Mutations in a minibinder designed against a DUF192 protein

The target was a DUF192 domain-containing protein from Actinomycetota, and the starting binder was a helical miniprotein of 74 residues.

Target sequence: MDAARFDDLPRREVRGSYVPVAVDFRARLLGLAFLDRAESGPGLLLPRCSSVHTFGMKFALDVYFLGPDDTILSARRAVPARRFVACRGAAAVLEIPA

Starting binder sequence: MNRSTEELLEVLRRFYPVELPALERVLDELEEAGPEDFAEGAEAARRIAAESDDPDVVREALFLAAMMEIIENQ

The two are predicted to dock like this:
Amino acid sequence: MDAARFDDLPRREVRGSYVPVAVDFRARLLGLAFLDRAESGPGLLLPRCSSVHTFGMKFALDVYFLGPDDTILSARRAVPARRFVACRGAAAVLEIPA
Amino acid sequence: MNRSTEELLEVLRRFYPVELPALERVLDELEEAGPEDFAEGAEAARRIAAESDDPDVVREALFLAAMMEIIENQ
């Protein structure tokens, strides 16, 4: 069962994944942190975002920094917990459980 | 008052909690405060910590404040 964190979020397709969009404060702050991998679902899109942290993560993340048209500007594969990554100029971030 | 990203990462590593028994309570209080951005969120979280006598709330609120401050420092 996905965490309640995602129940009220809109979803959209981005680069072949249909994921919740982090439009509320809690989802934008936590991302996929403090969830078991089985609870995390397909991933999460963070709009208006150019940096992410992995503090509180229980699994590694694939992090894709996107331009305004959902093109990949930079990708970080299998980012472990307790890291900070950024891409100047990104319009959004797509987080996918690795 | 601005901390460098490296200083904030050190805070997060040093106080990285193994278990967060008060997390949902702290998040509920934080959302009730109604911050409009993570700078306001960090201030609210520090206030929650300063006003609480529950050590789990204090620790977890300060952890969330550091997370929010890192996001704002980019």

The site on the target included a helical stretch bearing Phe25, Arg26, Arg28, Leu29 and Leu30, strands bearing Ser51, His53 and Phe84, and loops bearing Phe34, Phe55, Gly56 and Arg82. All structures and outcomes described here were computed predictions, not laboratory measurements. Each candidate was made from, and compared with, the best design up to that point, called the parent sequence.

The first candidate carried Leu12Val/Asp37Asn. Binder Leu12, in helix 1, rested against target Phe55, while binder Asp37, in a loop, only grazed target Phe25. The candidate scored about level with the parent sequence and was not kept. Both new residues preserved those contacts, although binder Met67 lost touch with target Leu29. A smaller aliphatic side chain appeared adequate at position 12.

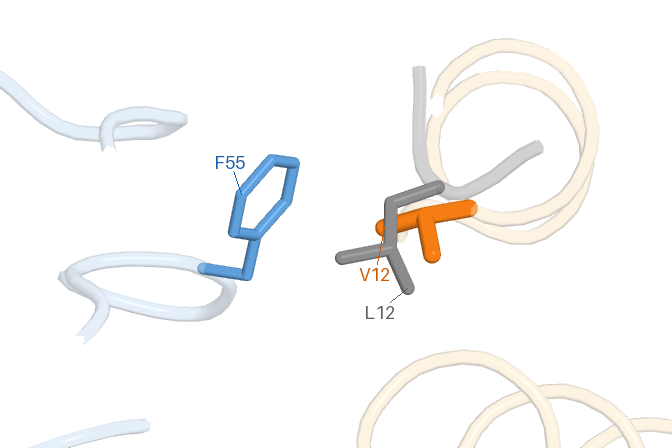
Leu12Val beside target Phe55, with the old side chain in gray, the new one in orange and the target in blue. Each close-up shows one of several predicted models, with close polar atoms joined by dashes; the text counts only contacts that most of the models share.

Leu9Val/Phe38Leu shortened two binder side chains: Leu9 in helix 1, which touched target Phe55 and Phe84, and Phe38 in helix 3, which lay against target Phe25, Arg28 and Leu29. The calculation strongly disfavored the pair, and the binder could not be placed reliably. Lost nonpolar surface was a plausible cause, but either mutation could have been responsible.

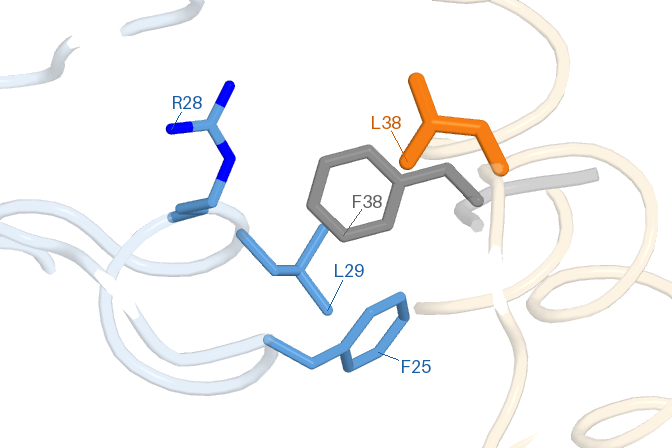
Phe38Leu with target Phe25, Arg28 and Leu29.

Glu19Phe/Met68Leu changed a binder loop glutamate with no persistent target contact and a helix 4 methionine that met target Phe25 and Leu29. This candidate scored far below the parent sequence and gave no dependable binding mode. Branched leucine may have fitted less well than flexible methionine, or the new phenylalanine may have disturbed the loop.

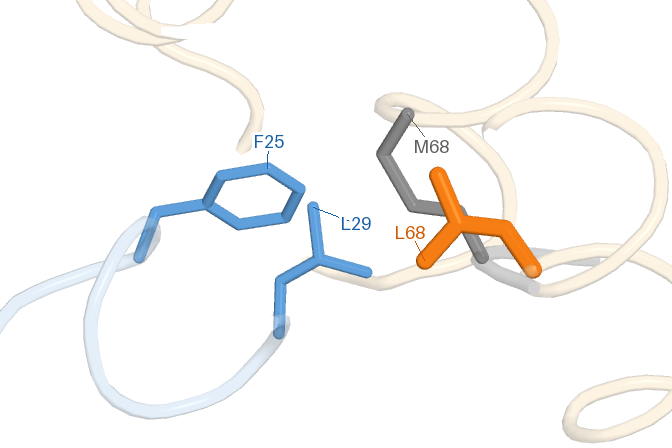
Met68Leu with target Phe25 and Leu29.

Leu12Lys placed a charge where the binder's leucine had touched target Phe55. It was expected to reduce affinity. The lysine made no lasting contact, and the interface shifted: among other changes, target Phe55 exchanged binder Tyr16 for binder Phe63, and binder Glu24 lost its salt bridge to target Arg26. Since valine had been tolerated, the position probably suited a nonpolar group facing the aromatic ring.

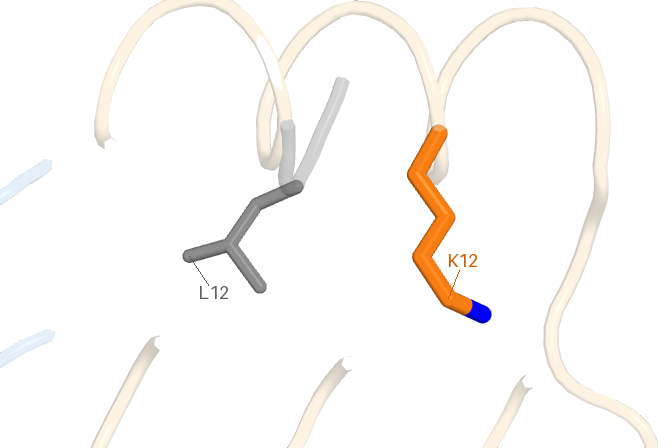
Leu12Lys, with the old binder overlaid on the new pose and no target residue near enough to draw.

Ile70Leu moved the branch point of a binder side chain in helix 4 that contacted target Phe84. The mutation was favored by the calculation and entered the parent sequence. Leu70 reached target Phe55 as well as Phe84, suggesting that a different shape of the same size bridged the two rings better.

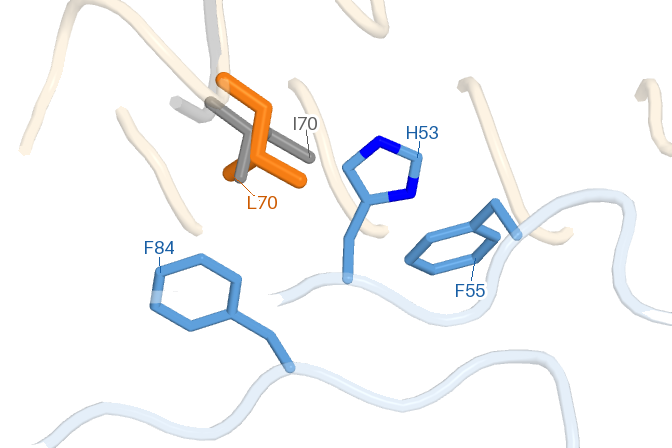
Ile70Leu with target His53, Phe55 and Phe84.

Phe38Pro/Pro55Asp replaced the binder ring lying against target Phe25, Arg28 and Leu29, along with a helix 4 proline that had no stable target contact. The pair was expected to hurt considerably. Neither new residue engaged the target, binder Ile71 left target His53, and binder Tyr16 lost a hydrogen bond to the backbone of target Met57. Losing the ring and putting proline into helix 3 offered a likely explanation, though Pro55Asp could have contributed.

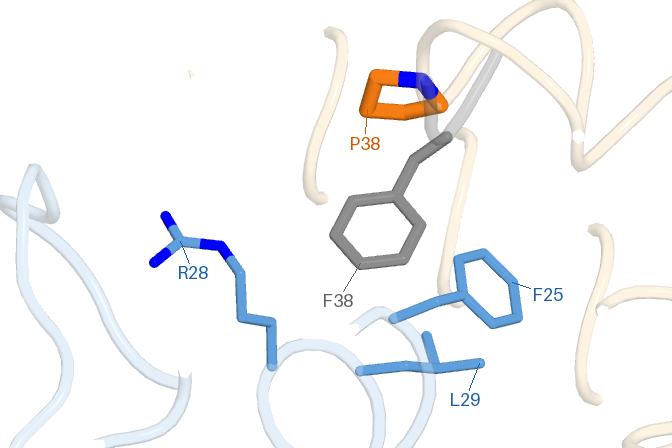
Phe38Pro with target Phe25, Arg28 and Leu29.

Phe38Ile/Leu64Phe removed the same binder ring and added one in helix 4, where Leu64 had lightly brushed target Leu29 and Leu30. The candidate scored far below the parent sequence, with no trustworthy model of the complex. Isoleucine may have left a gap, or the added ring may have crowded its surroundings.

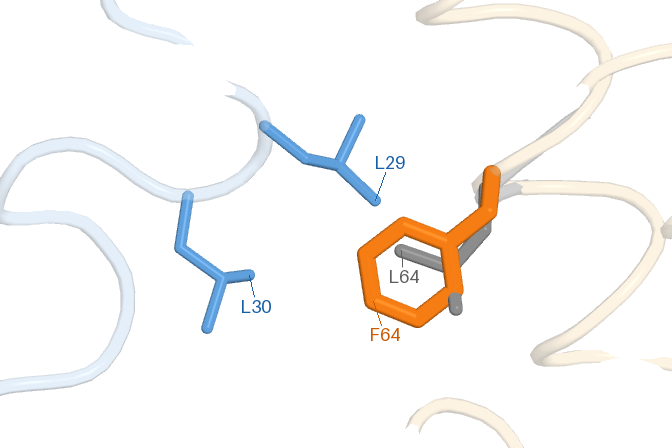
Leu64Phe with target Leu29 and Leu30.

Leu12Phe/Glu31Gln enlarged a binder residue facing target Phe55 and neutralized a binder loop residue that lay along target Arg26 and formed a salt bridge with it. The calculation heavily disfavored the combination. No reliable pose emerged, so the effect of added bulk could not be separated from that of the changed loop.

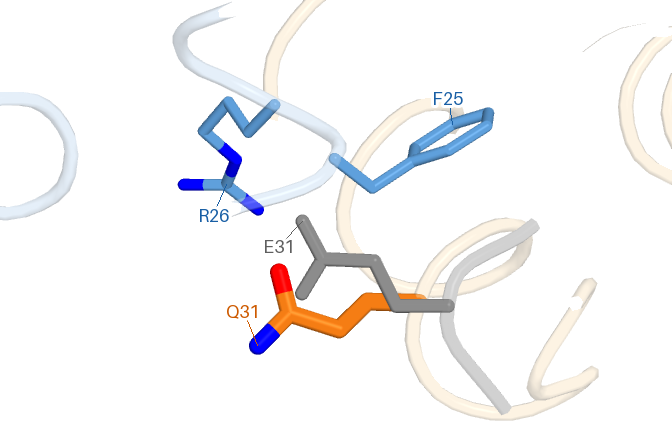
Glu31Gln with target Phe25 and Arg26.

Glu31Arg reversed the charge of that same partner of target Arg26. It was expected to reduce affinity. The new arginine found no stable contact, and binder Leu27 and Asp28 also parted from target Arg26. A long, positive side chain probably repelled the target arginine and unsettled its other contacts.

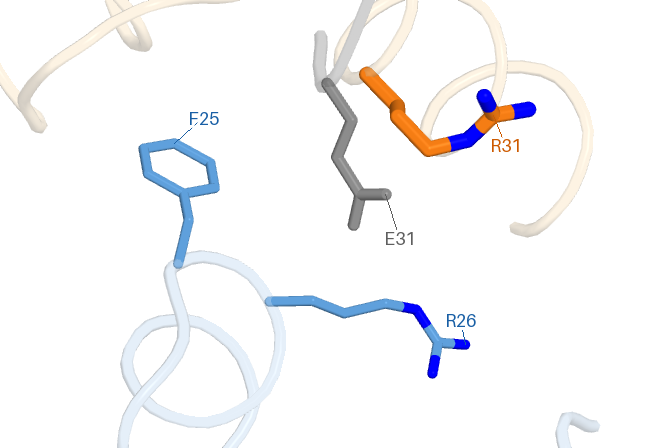
Glu31Arg with target Phe25 and Arg26.

Glu31Tyr exchanged the glutamate paired with target Arg26 for a neutral aromatic residue. It scored below the parent sequence. Although the tyrosine touched target Phe25 and Arg26, that arginine lost its salt bridges to binder Glu24 and Asp28 and its packing with binder Leu27. As with Glu31Arg, the cost may have come from a large side chain disrupting neighboring interactions.

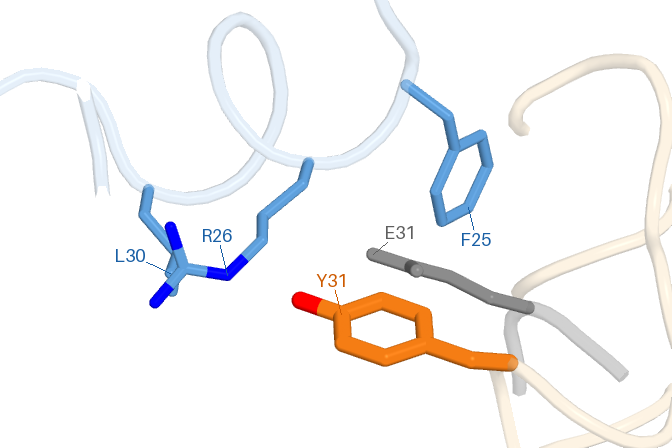
Glu31Tyr with target Phe25, Arg26 and Leu30.

Leu23Glu/Gln74Phe altered a binder helix 2 leucine that contacted target Phe34 and the terminal glutamine beside target Ser51 and Phe84. The pair was disfavored by the calculation. Binder Phe74 kept both contacts and added target Ala86, whereas Glu23 disengaged. A carboxylate is a poor partner for a phenyl ring, making position 23 the likelier, though unproven, source of the decline.

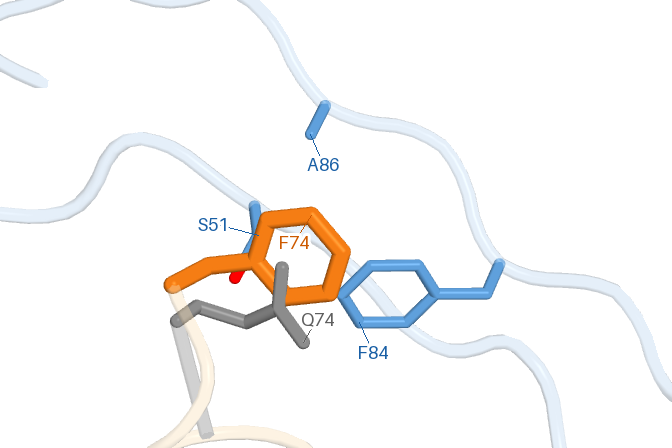
Gln74Phe with target Ser51, Phe84 and Ala86.

Tyr16Arg replaced a binder loop residue that lay against target Phe55, Gly56 and Arg82 and hydrogen-bonded to the target backbone at Gly56 and Met57. The mutation was expected to enhance affinity and joined Ile70Leu in the parent sequence. Arg16 gave up those interactions and sat near the like-charged target Arg82, while binder Val18 gained contact with target Phe34. The loop may have settled differently, but the contacts did not readily explain the gain.

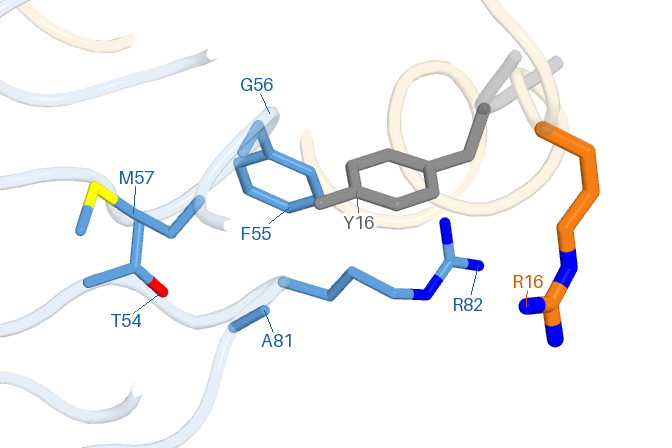
Tyr16Arg with target residues including Phe55, Gly56, Met57 and Arg82.

Leu23Thr put a smaller, polar residue where the binder's leucine now touched target Met1 and Phe34. It was expected to hurt. Thr23 made no persistent contact, and binder Val18 also lost target Phe34. Together with the glutamate variant, this suggested that covering Phe34 depended on a sizable nonpolar side chain here.

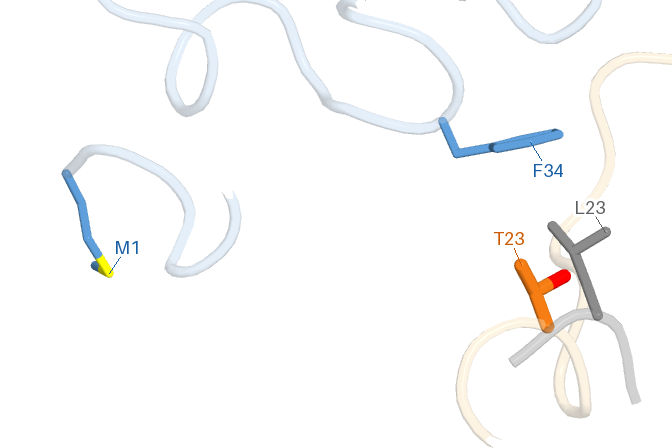
Leu23Thr with target Met1 and Phe34.

Leu30Tyr enlarged a binder loop residue resting on target Phe25. The candidate scored far below the parent sequence. The tyrosine still met Phe25, but binder Glu31 no longer packed against target Arg26, nor binder Pro35 against target Phe25, and contacts around target His53 and Phe84 were redistributed. The ring may have displaced the loop, although these mixed changes did not account for so large a drop.

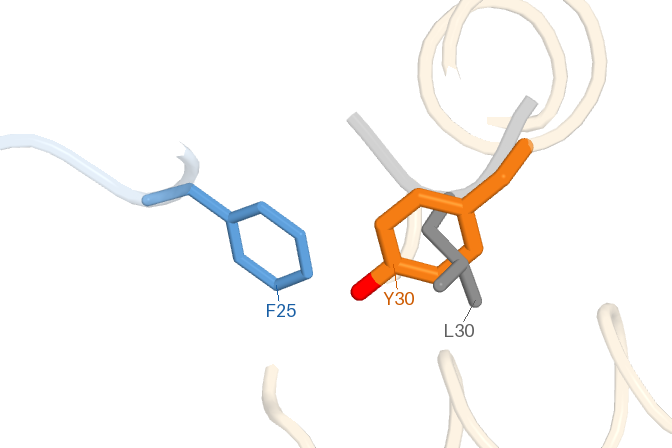
Binder mutation Leu30Tyr with target Phe25.

Met67Phe changed a binder helix 4 residue that spanned target Leu29, His53 and Phe55. It was expected to reduce affinity sharply, and the binder's placement became uncertain. A rigid ring probably could not fit the central space occupied by the slender, flexible methionine.

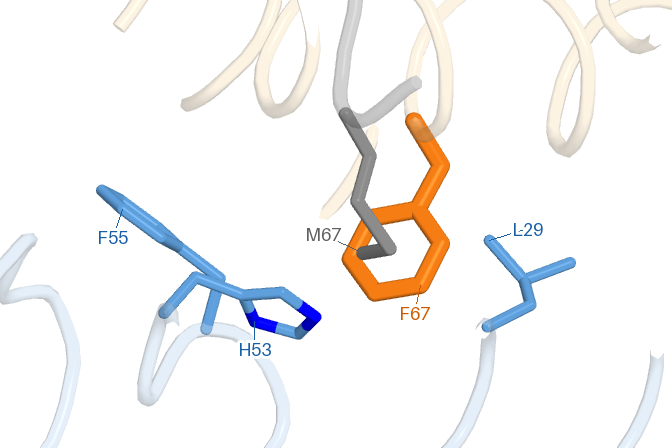
Met67Phe with target Leu29, His53 and Phe55.

Glu31Pro/Phe63Tyr replaced the binder glutamate paired with target Arg26 and added a hydroxyl to a helix 4 ring that contacted target Phe34. The calculation favored this candidate, and both mutations were kept. Pro31 had no stable target contact, and Tyr63 only skimmed target Phe34, Phe55 and Gly56. Elsewhere, binder Thr5 and Leu9 gained target Phe84 and binder Leu27 gained target Leu30, while losses included binder Met67 against target Leu29. Proline may have stiffened the loop in a useful shape, but neither mutation was tested alone. The salt bridge from position 31 was evidently dispensable in this combination.

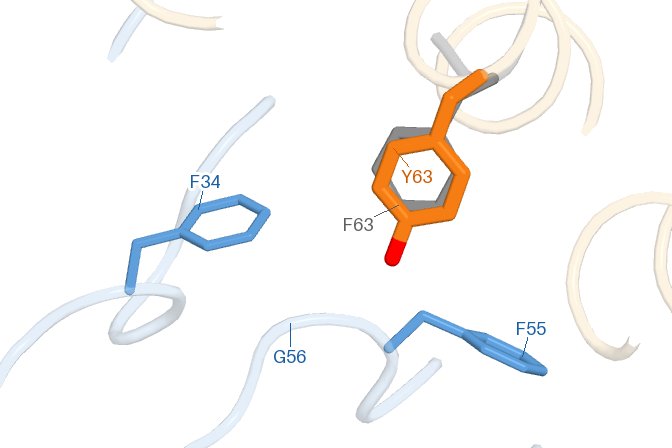
Phe63Tyr with target Phe34, Phe55 and Gly56.

The best design overall therefore carried Tyr16Arg/Glu31Pro/Phe63Tyr/Ile70Leu. It scored far above the starting binder, and its interface was predicted with confidence.

Final binder sequence: MNRSTEELLEVLRRFRPVELPALERVLDELPEAGPEDFAEGAEAARRIAAESDDPDVVREALYLAAMMELIENQ

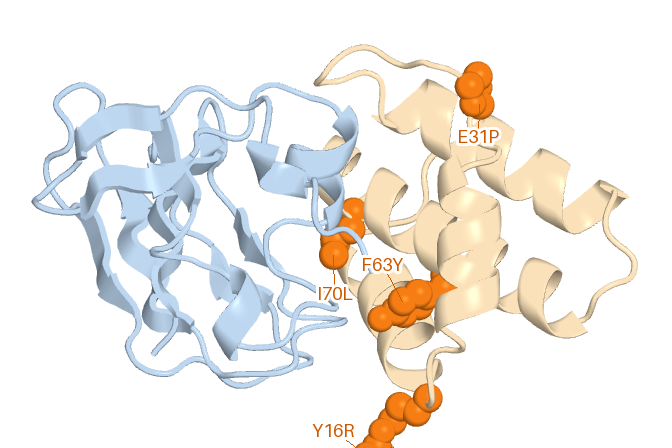
The final complex, with the target in pale blue, the binder in pale orange and side chains that differ from the start as orange spheres.

Overall, the predictions favored a binder that covered the target's exposed aromatic residues with closely fitting nonpolar side chains. Binder Phe38 and Met68 covered target Phe25 and Leu29, binder Leu23 met target Phe34, and the flexible binder Met67 lay among target Phe34, His53 and Phe55. Binder Leu9, Leu12 and Leu70 covered the patch formed by target Phe55 and Phe84, with leucine preferred to isoleucine at 70 and valine tolerated at 12. In the binder loops, the calculation preferred arginine at 16 and, together with Tyr63 in helix 4, proline at 31, even at the expense of polar contacts.

The predictions argued against charged or polar replacements at binder positions 12 and 23, aromatic rings at 30 and 67, and arginine or tyrosine at 31. Every candidate lacking binder Phe38 also scored far lower, so keeping that ring was the supported choice, although each of those candidates carried a second mutation.